Q: The target is a bacterial HEPN domain-containing protein, and the site poses a mixed chemical problem. Leucines and isoleucines on its helices form a greasy surface that water covers poorly, but lysines and arginines crowd around it, with a few acids among them. How does one small protein cover the grease and also answer the charge? Here are the two chains to reason from.
Target sequence: MNLTIKGRKRIYLLRTLLEIPKYFLLETKMTYEEFLEESLSKGLLRRQKSDLRAVEKLILRARKDLKTAKANINIDEGIAYTVAYLAMLHAARAFILLKGFRPADGYQHKTVVEFMSHFLGKEFKVIVEQFDRMRRKRNIFTYEIDISISKSEASNALDTATRFVNLIKDIIQKGNPQMEFKF
Starting binder, 73 residues: MSEEAKEEMRRVAYAKIREVFKIDSQKEREAAPTRAFREVLVQFAGGGPITSDLFDAAYDIFAEMVVKVDDEQ

Computed backbone of the complex, before any changes:
């Protein structure tokens, strides 16, 4: 009782920060091309030759992650949430590689989300915001041991990750119809 | 963002979060943290745009100060 009451304001405030919609608040005027030039100049991205086999392997990894997340929904909601997030990260990395880039070490998660925000544009702001919220939330429950993931939160994360992975797969396949994703 | 700017942001965030911790109204507690965070963003944008780097710095600092203020209660 006392521990629950004492910690309630911290947990409440941290969860309130998670609701702040980063990508709806940004006032960037940077084009995708300008974002690439700046990111390369700052060392946040590196050029890497596109390799369709490596792209396919990352998508396959993302699909396996979705299966692992689903299997953990009723076992360990935190693991289910984390692995659902990793599925999104791997799918986004597959797309970035297809475009001839990779995120630099130490900046992978934020750079990946920002890359997707610039590439996918305004019509996909909701799913990019969800991706970023999952990144932020995964950080918080790793950082704050008293925060737990509910079954509802893990299920919503899996649904979001599934939609994101399918979106990215469809975009990749539309531009490369010779690819077949055998999942 | 410079380390001096980050340290100033910590001082500002700390003060605002302390005021949020004093709020007893449930309705005000729902809006005040978001308002405080937005005020920090606007202040440290300094008339410029709210960038991804600014947002991320402010978010990390605000979360840090929430924990600090809570530990001091």
């Amino acid at each position: 009782m006392n521990l629950t009451i004492k910690g309630r304001k911290r947990i409440y405030l941290l969860r309130t920060l998670l609701e702040i919609p980063k990508y709806f608040l940004l006032e960037t005027k940077m084009t995708y091309e300008e974002f690439l030039e700046e990111s390369l100049s700052k060392g946040l991205l590196r050029r890497q030759k596109s390799d369709l086999r490596a792209v396919e392997k990352l998508i396959l990894r993302a699909r396996k992650d979705l299966k692992t997340a689903k299997a953990n929904i009723n076992i360990d909601e935190g693991i289910a949430y984390t692995v659902a997030y990793l599925a999104m990260l791997h799918a986004a990395r597959a797309f970035i590689l297809l475009k001839g880039f990779r995120p630099a070490d130490g900046y992978q998660h934020k750079t990946v989300v920002e890359f997707m925000s610039h590439f996918l544009g305004k019509e996909f702001k909701v799913i990019v915001e969800q991706f970023d919220r999952m990144r932020r939330k995964r950080n918080i429950f790793t950082y704050e041991i008293d925060i737990s993931i509910s079954k509802s939160e893990a299920s919503n994360a899996l649904d979001t990750a599934t939609r994101f992975v399918n979106l990215i797969k469809d975009i990749i396949q539309k531009g490369n119809p010779q690819m077949e994703f055998k999942f | 963002m410079s380390e001096e700017a980050k340290e100033e942001m910590r001082r500002v965030a700390y003060a605002k979060i302390r005021e949020v911790f004093k709020i007893d109204s449930q309705k005000e507690r729902e809006a005040a943290p978001t308002r405080a965070f937005r005020e920090v963003l606007v202040q440290f944008a300094g008339g410029g745009p709210i960038t991804s780097d600014l947002f991320d710095a402010a978010y990390d600092i605000f979360a840090e100060m929430v924990v600090k203020v809570d530990d001091e209660q």

A: The starting binder divides the work among three helices and a loop. In the model, its Phe21, Pro33, Phe37, Phe55, Tyr59, Phe62 and Val66 cover target residues such as Leu13, Leu17 and Ile20. Its Asp53, Asp56, Asp60, Asp70 and Asp71 pair with target Lys42, Lys22, Lys110 and Arg10. All of this is computed: each verdict below rests on a structure prediction model's score for the interface, not on a laboratory assay. Whether any of these designs really binds is unknown.

Q: The starting binder is the first template, then. Step one makes two swaps, F21N and R38M. Phe21, on helix 1, packs on target Lys9 and Leu13, and its backbone hydrogen-bonds to Lys9. Arg38, on helix 2, lies against target Leu25. Is the pair expected to be affinity-enhancing or affinity-reducing?

A: Expected to be reducing, by a large margin, so the template stands. The model no longer finds a dependable placement for the binder, so there are no new contacts to read. Asparagine is smaller and polar, a poor cover for Leu13, which may be part of the trouble, but the two swaps can't be separated.

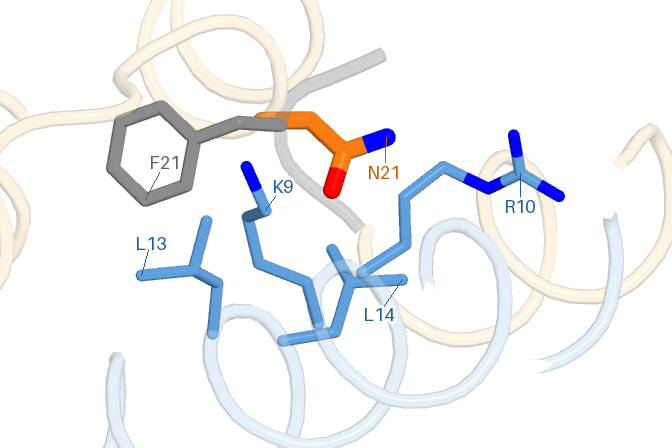
F21N on the binder, with target residues Lys9, Arg10, Leu13 and Leu14; the old side chain is gray, the new one orange and the target blue. Each close-up shows one of several predicted models, with close polar atoms joined by dashes; some don't hold up in repeat predictions, and the text doesn't count them.

Q: Next, F37R and I50R together. Phe37, on helix 2, packs on target Leu17 and Ile20. Ile50, in the loop before helix 3, packs on target Glu27 and pairs with it backbone to backbone. Harmful or helpful?

A: Harmful, apparently, and the predicted loss is large. The template is kept. Again the binder's position becomes uncertain. A likely reason is charge: two arginines join a site already rich in lysine and arginine, and one of them replaces a ring that sat on grease.

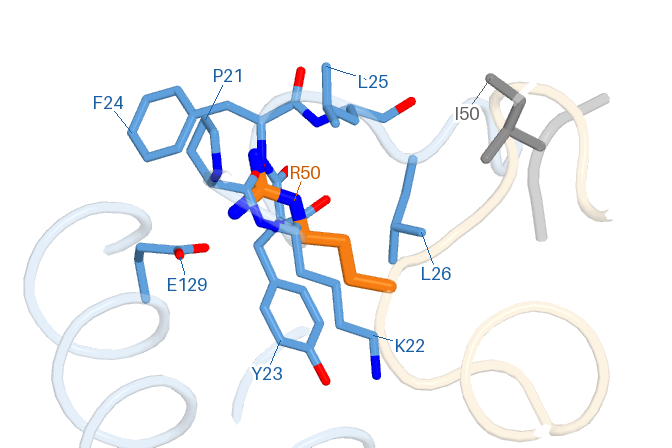
I50R laid onto the earlier design's pose, near target residues Lys22, Tyr23, Leu25, Leu26 and Glu129.

Q: Now Q26E and R38Y, both on helix 2. Gln26 has no steady contact with the target, and Arg38 packs on target Leu25. Classify the effect on binding to the target as increased, decreased or unchanged.

A: Increased, by prediction, and both swaps go into the template. Tyr38 still packs on Leu25, while Glu26 touches nothing steadily. Elsewhere, Tyr59 picks up target Ile140 and Ile50 loses its packing on Glu27. An aromatic ring probably suits a leucine better than a charged chain does, though the swaps came together and Q26E may contribute.

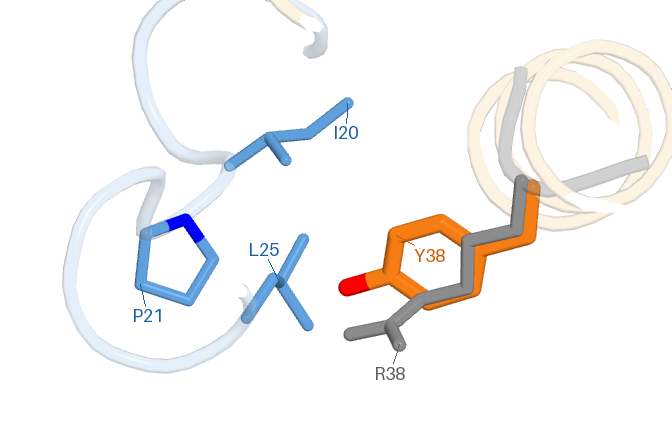
R38Y on the binder, beside target residues Ile20, Pro21 and Leu25.

Q: The next step is a single swap on helix 3, Y59V. Tyr59 packs on target Leu17, Arg136 and Ile140. Is losing the ring expected to be affinity-enhancing or affinity-reducing?

A: Expected to be reducing, strongly, so Tyr59 stays. The model loses confidence in where the binder sits. Valine is greasy too, so the likely shortfall is size: it is too small to cover what the ring covered.

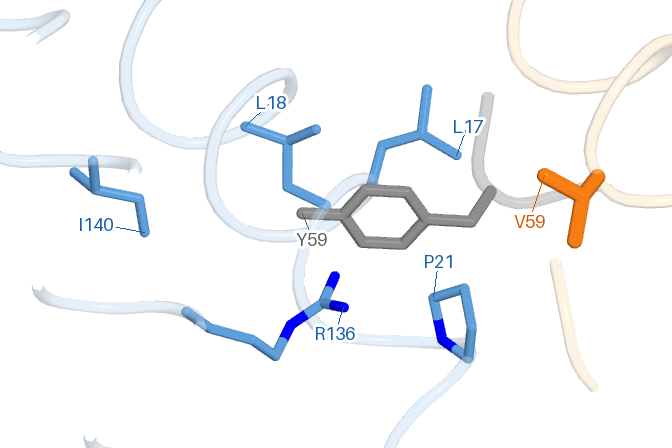
Y59V on the binder, with target residues Leu17, Leu18, Arg136 and Ile140.

Q: Then two leucines on helix 3, S52L and A63L. Ser52 hydrogen-bonds to target Lys22 and Glu114. Ala63 only grazes target Leu14 and Leu17. Harmful or helpful?

A: Harmful, apparently, with a large predicted drop, and neither is kept. Leu52 packs on Glu114, Leu63 packs on Leu17 and Ile140, and Phe55 gains Leu26, while Tyr59 lets go of Ile140. So the greasy contact grows and the prediction still falls. The lost hydrogen bonds at 52 may explain it, but the pair hides which swap costs more.

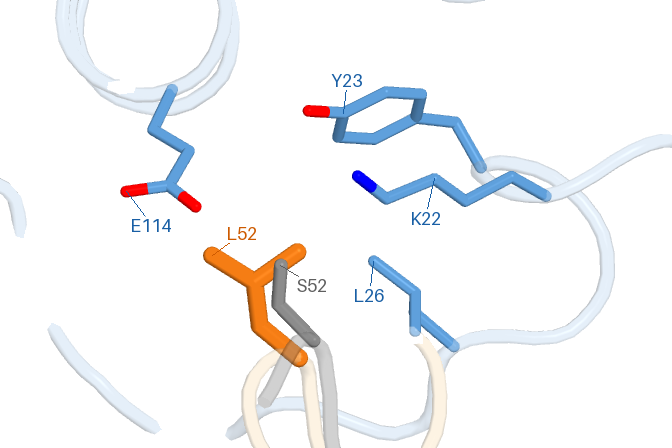
S52L on the binder, near target residues Lys22, Tyr23, Leu26 and Glu114.

Q: Position 52 again, alone this time: S52F, which puts a large ring where serine bonds to Lys22 and Glu114. Increased, decreased or unchanged?

A: Decreased, in the model's view, plainly but not drastically. Serine remains in the template. Phe52 packs on target Lys22, Tyr23, Val113 and Glu114, and Tyr59 reaches Leu18. Binder Asp56 moves away from Glu114 but comes near another acid, Asp132. The ring gains plenty of contact, yet it can't replace serine's hydrogen bonds to two charged residues, which is the probable cost.

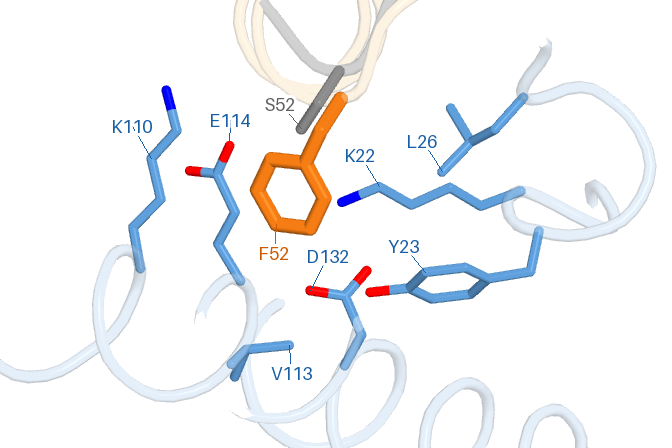
S52F on the binder, among target residues Lys22, Tyr23, Val113, Glu114 and Asp132.

Q: Next, V42K on helix 2 with A63T on helix 3. Val42 has no steady contact, and Ala63 sits at the edge of Leu14 and Leu17. Affinity-enhancing or affinity-reducing?

A: Expected to be enhancing, and both swaps join the template. Thr63 now packs on Leu14, while Lys42 still touches nothing steadily. Ile50 packs on Glu27 again and Ser52 meets Leu26, but Tyr59 loses Ile140 and binder Arg29 comes near Lys9, a like charge. Threonine's slightly greater size may help at 63, but the credit can't be divided.

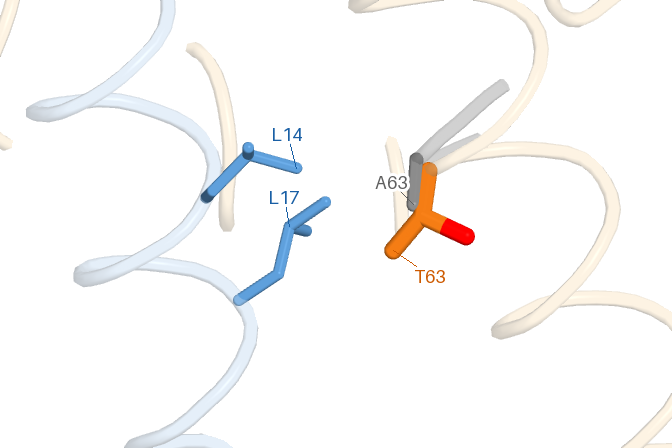
A63T on the binder, facing target residues Leu14 and Leu17.

Q: Now V66P and D70Y, toward the end of helix 3. Val66 packs on target Arg10, Leu13 and Leu14. Asp70 forms a salt bridge with Arg10. Helpful or harmful?

A: Harmful, apparently, and severely so by prediction. The template doesn't change. The binder takes up a different pose, with Pro66 on Leu17 and Pro21 and Tyr70 on Leu18. Proline tends to disrupt a helix and tyrosine can't form the salt bridge, so either swap could be responsible.

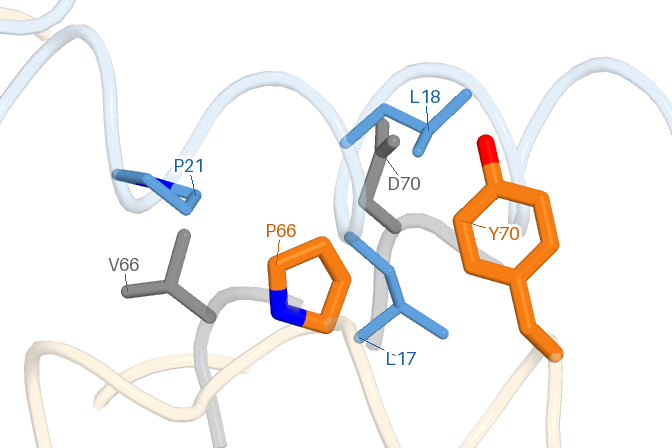
V66P and D70Y, with the old binder laid onto the new pose, near target residues Leu17, Leu18 and Pro21.

Q: Back to the loop for P49E. Pro49 packs on target Glu27. Classify this one: increased, decreased or unchanged?

A: Unchanged, as far as the model can tell, so proline is retained. Glu49 packs on Glu27 just as proline did. Two acids side by side would normally repel, so the contacts don't explain why the swap is tolerated.

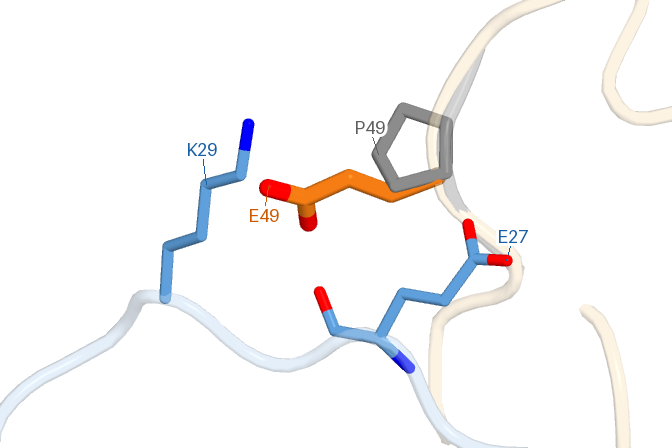
P49E on the binder, beside target residues Glu27 and Lys29.

Q: The next pair is E30W on helix 2 and D70S on helix 3. Glu30 packs on target Tyr12, and Asp70 holds its salt bridge to Arg10. Which way is affinity expected to go?

A: It is expected to be reduced, by a wide margin, and the template carries on without either swap. The pose shifts: Trp30 lands on Thr16, Ser70 hardly meets Arg10, and Arg29 gains Leu13 while Ser52 loses Leu26. Serine has no charge to offer Arg10, a plausible cause, though the tryptophan may share the blame.

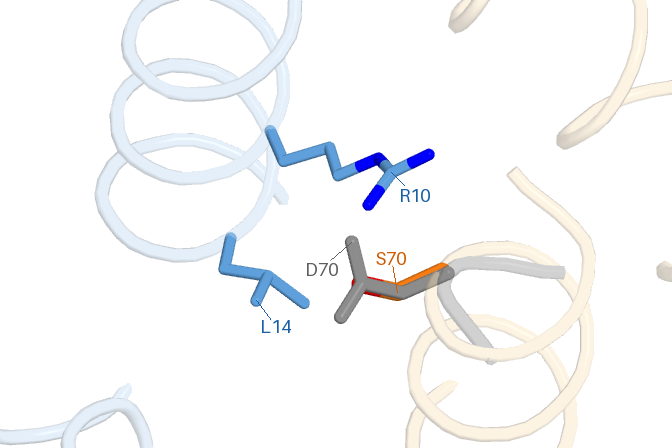
D70S, with the old binder laid onto the new pose, near target residues Arg10 and Leu14.

Q: Tyr38 entered the template earlier and packs on target Leu25. Is Y38D harmful or helpful?

A: Harmful, apparently, and the predicted loss is large. Tyr38 keeps its place. No trustworthy pose remains to inspect. Aspartate is small and charged, so it probably can't cover a leucine as the ring does.

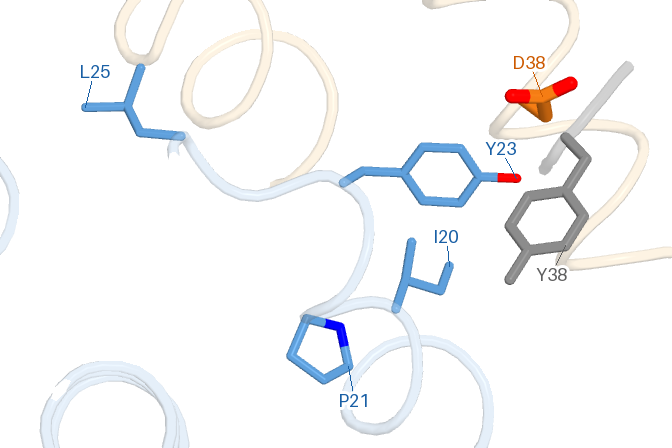
Y38D on the binder, with target residues Ile20, Pro21, Tyr23 and Leu25.

Q: Two swaps on helix 3 now, F55W and T63A. Phe55 packs on target Ile20, Lys22 and Leu25, and Thr63 packs on Leu14. What happens to predicted binding: increased, decreased or unchanged?

A: Unchanged, or close to it, so neither is adopted. Trp55 packs on Ile20, Pro21, Lys22 and Arg136, and its side chain hydrogen-bonds to the backbone of Pro21, but it gives up Leu25. Ala63 slips back to grazing Leu14 and Leu17. Phe37 loses Leu17 and Ser52 loses Leu26. Gains and losses may simply cancel.

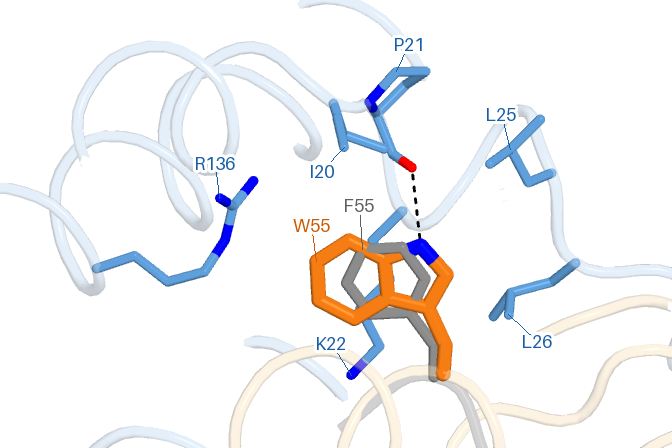
F55W on the binder, around target residues Ile20, Pro21, Lys22, Leu25 and Arg136.

Q: Next, E30L alone, at the position that packs on target Tyr12. Affinity-enhancing or affinity-reducing?

A: Expected to be neither, so Glu30 remains. Leu30 hydrogen-bonds to Tyr12 through its backbone. Since the side chain isn't what makes that bond, its identity may matter little here.

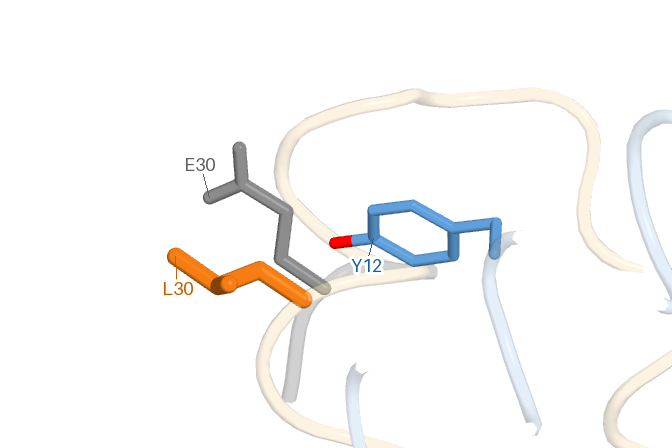
E30L on the binder, beside target residue Tyr12.

Q: Position 59 returns with Y59F, which removes only the hydroxyl. Tyr59 packs on target Leu17 and Arg136. Helpful or harmful?

A: Helpful, apparently, and Phe59 enters the template. It keeps Leu17 and Arg136 and adds Leu18 and Ile140. Phe55 also reaches Arg136 and Asp56 packs on Lys110, though Asp53 now sits near Glu114, a like charge. The ring stays while a polar group goes, which likely suits these greasy neighbors.

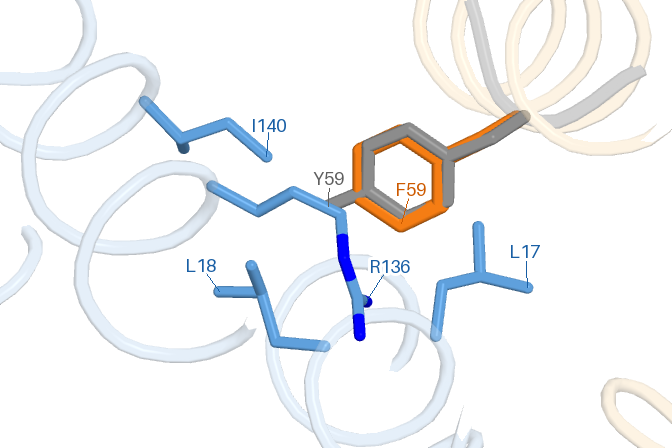
Y59F on the binder, among target residues Leu17, Leu18, Arg136 and Ile140.

Q: Now P33E on helix 2 with V66T on helix 3. Pro33 packs on target Leu13 and Thr16, and Val66 on Arg10, Leu13 and Leu14. Increased, decreased or unchanged?

A: Decreased, and heavily, according to the model. Both swaps are dropped. The placement of the binder becomes unreliable. Both make the binder more polar where it faces Leu13, a reasonable suspect, but neither was tried alone.

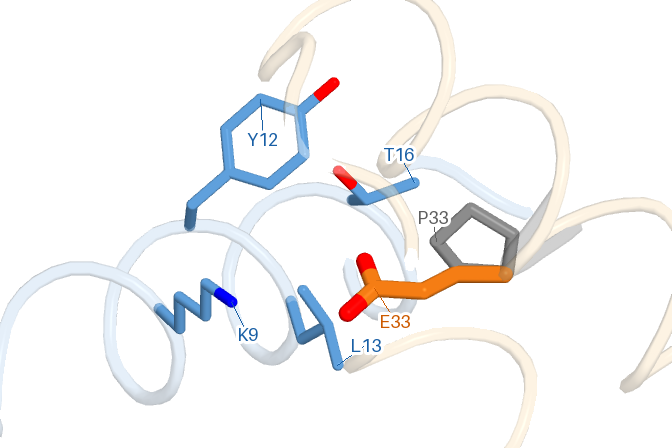
P33E laid onto the earlier design's pose, near target residues Lys9, Tyr12, Leu13 and Thr16.

Q: Then I17V on helix 1 with D70E on helix 3. Ile17 has no steady contact, and Asp70 pairs with target Arg10. Glutamate keeps the charge and adds length. Enhancing or reducing?

A: Expected to be reducing, to a moderate degree, so the template is unaltered. Glu70 keeps the salt bridge, packs on Lys6, Gly7 and Arg10, and its side chain hydrogen-bonds to the backbone of Gly7 and Arg10. Neighboring Asp71, however, loses its own salt bridge to Arg10. That loss may matter, but the contacts don't clearly account for the result.

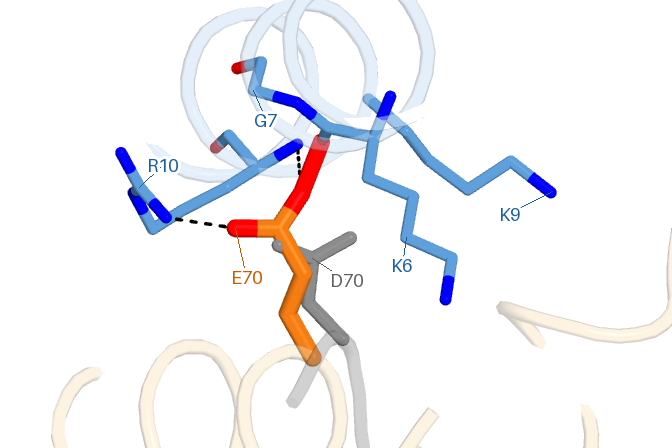
D70E on the binder, with target residues Lys6, Gly7, Lys9 and Arg10.

Q: And E30I with T63F? Glu30's backbone hydrogen-bonds to target Tyr12, and Thr63 packs on Leu14. Harmful or helpful?

A: Harmful, apparently, though not among the largest predicted losses. Neither swap is kept. Ile30 scarcely meets Thr16 and the bond to Tyr12 is gone. Phe63 packs on Leu14 and Ile140, but Tyr38 loses Ile20 and Phe55 loses Arg136. The large ring may crowd its neighbors, though the swap at 30 could equally be at fault.

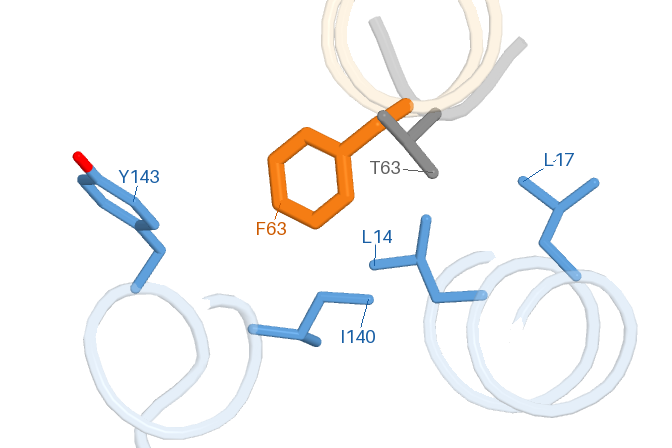
T63F on the binder, near target residues Leu14, Leu17, Ile140 and Tyr143.

Q: So which design comes out on top?

A: The template set by Y59F, which also carries Q26E, R38Y, V42K and A63T. It is predicted to be far better than the starting binder.
Best design: MSEEAKEEMRRVAYAKIREVFKIDSEKEREAAPTRAFYEVLKQFAGGGPITSDLFDAAFDIFTEMVVKVDDEQ

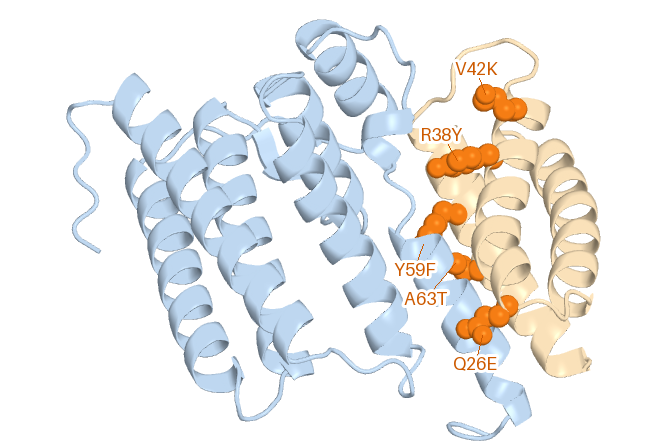
The whole complex, target pale blue and binder pale orange, with the side chains that differ from the start shown as orange spheres.

Q: What does this target want from a binder?

A: The predictions favor aromatic rings over the greasy surface. Position 59 gives the clearest evidence, since both swaps there were made alone: valine fails badly and phenylalanine beats tyrosine. At 38, tyrosine is favored against Leu25 and aspartate is strongly disfavored. At 55, phenylalanine and tryptophan look about equal, although tryptophan was tried only alongside T63A.

Phe21, Pro33, Phe37, Ile50 and Val66 are best left nonpolar. Every polar or charged swap there came with a large predicted loss, as did proline at 66, but always in a pair, so the evidence for each position is weaker.

Charge needs equal care. Aspartate at 70 answers Arg10, and tyrosine, serine and even glutamate all came with losses, again in pairs. Serine at 52 is worth keeping for its hydrogen bonds to Lys22 and Glu114, because phenylalanine alone did worse despite touching more. At 63, a small residue seems safest: threonine is in the best design, while leucine and phenylalanine appeared only in losing pairs.

Some places are forgiving. P49E and E30L changed little, although bulkier or branched residues at 30 appeared in pairs that lost.

What to avoid, then, is added positive charge, polar groups facing the leucines, and extra grease that costs a hydrogen bond or salt bridge.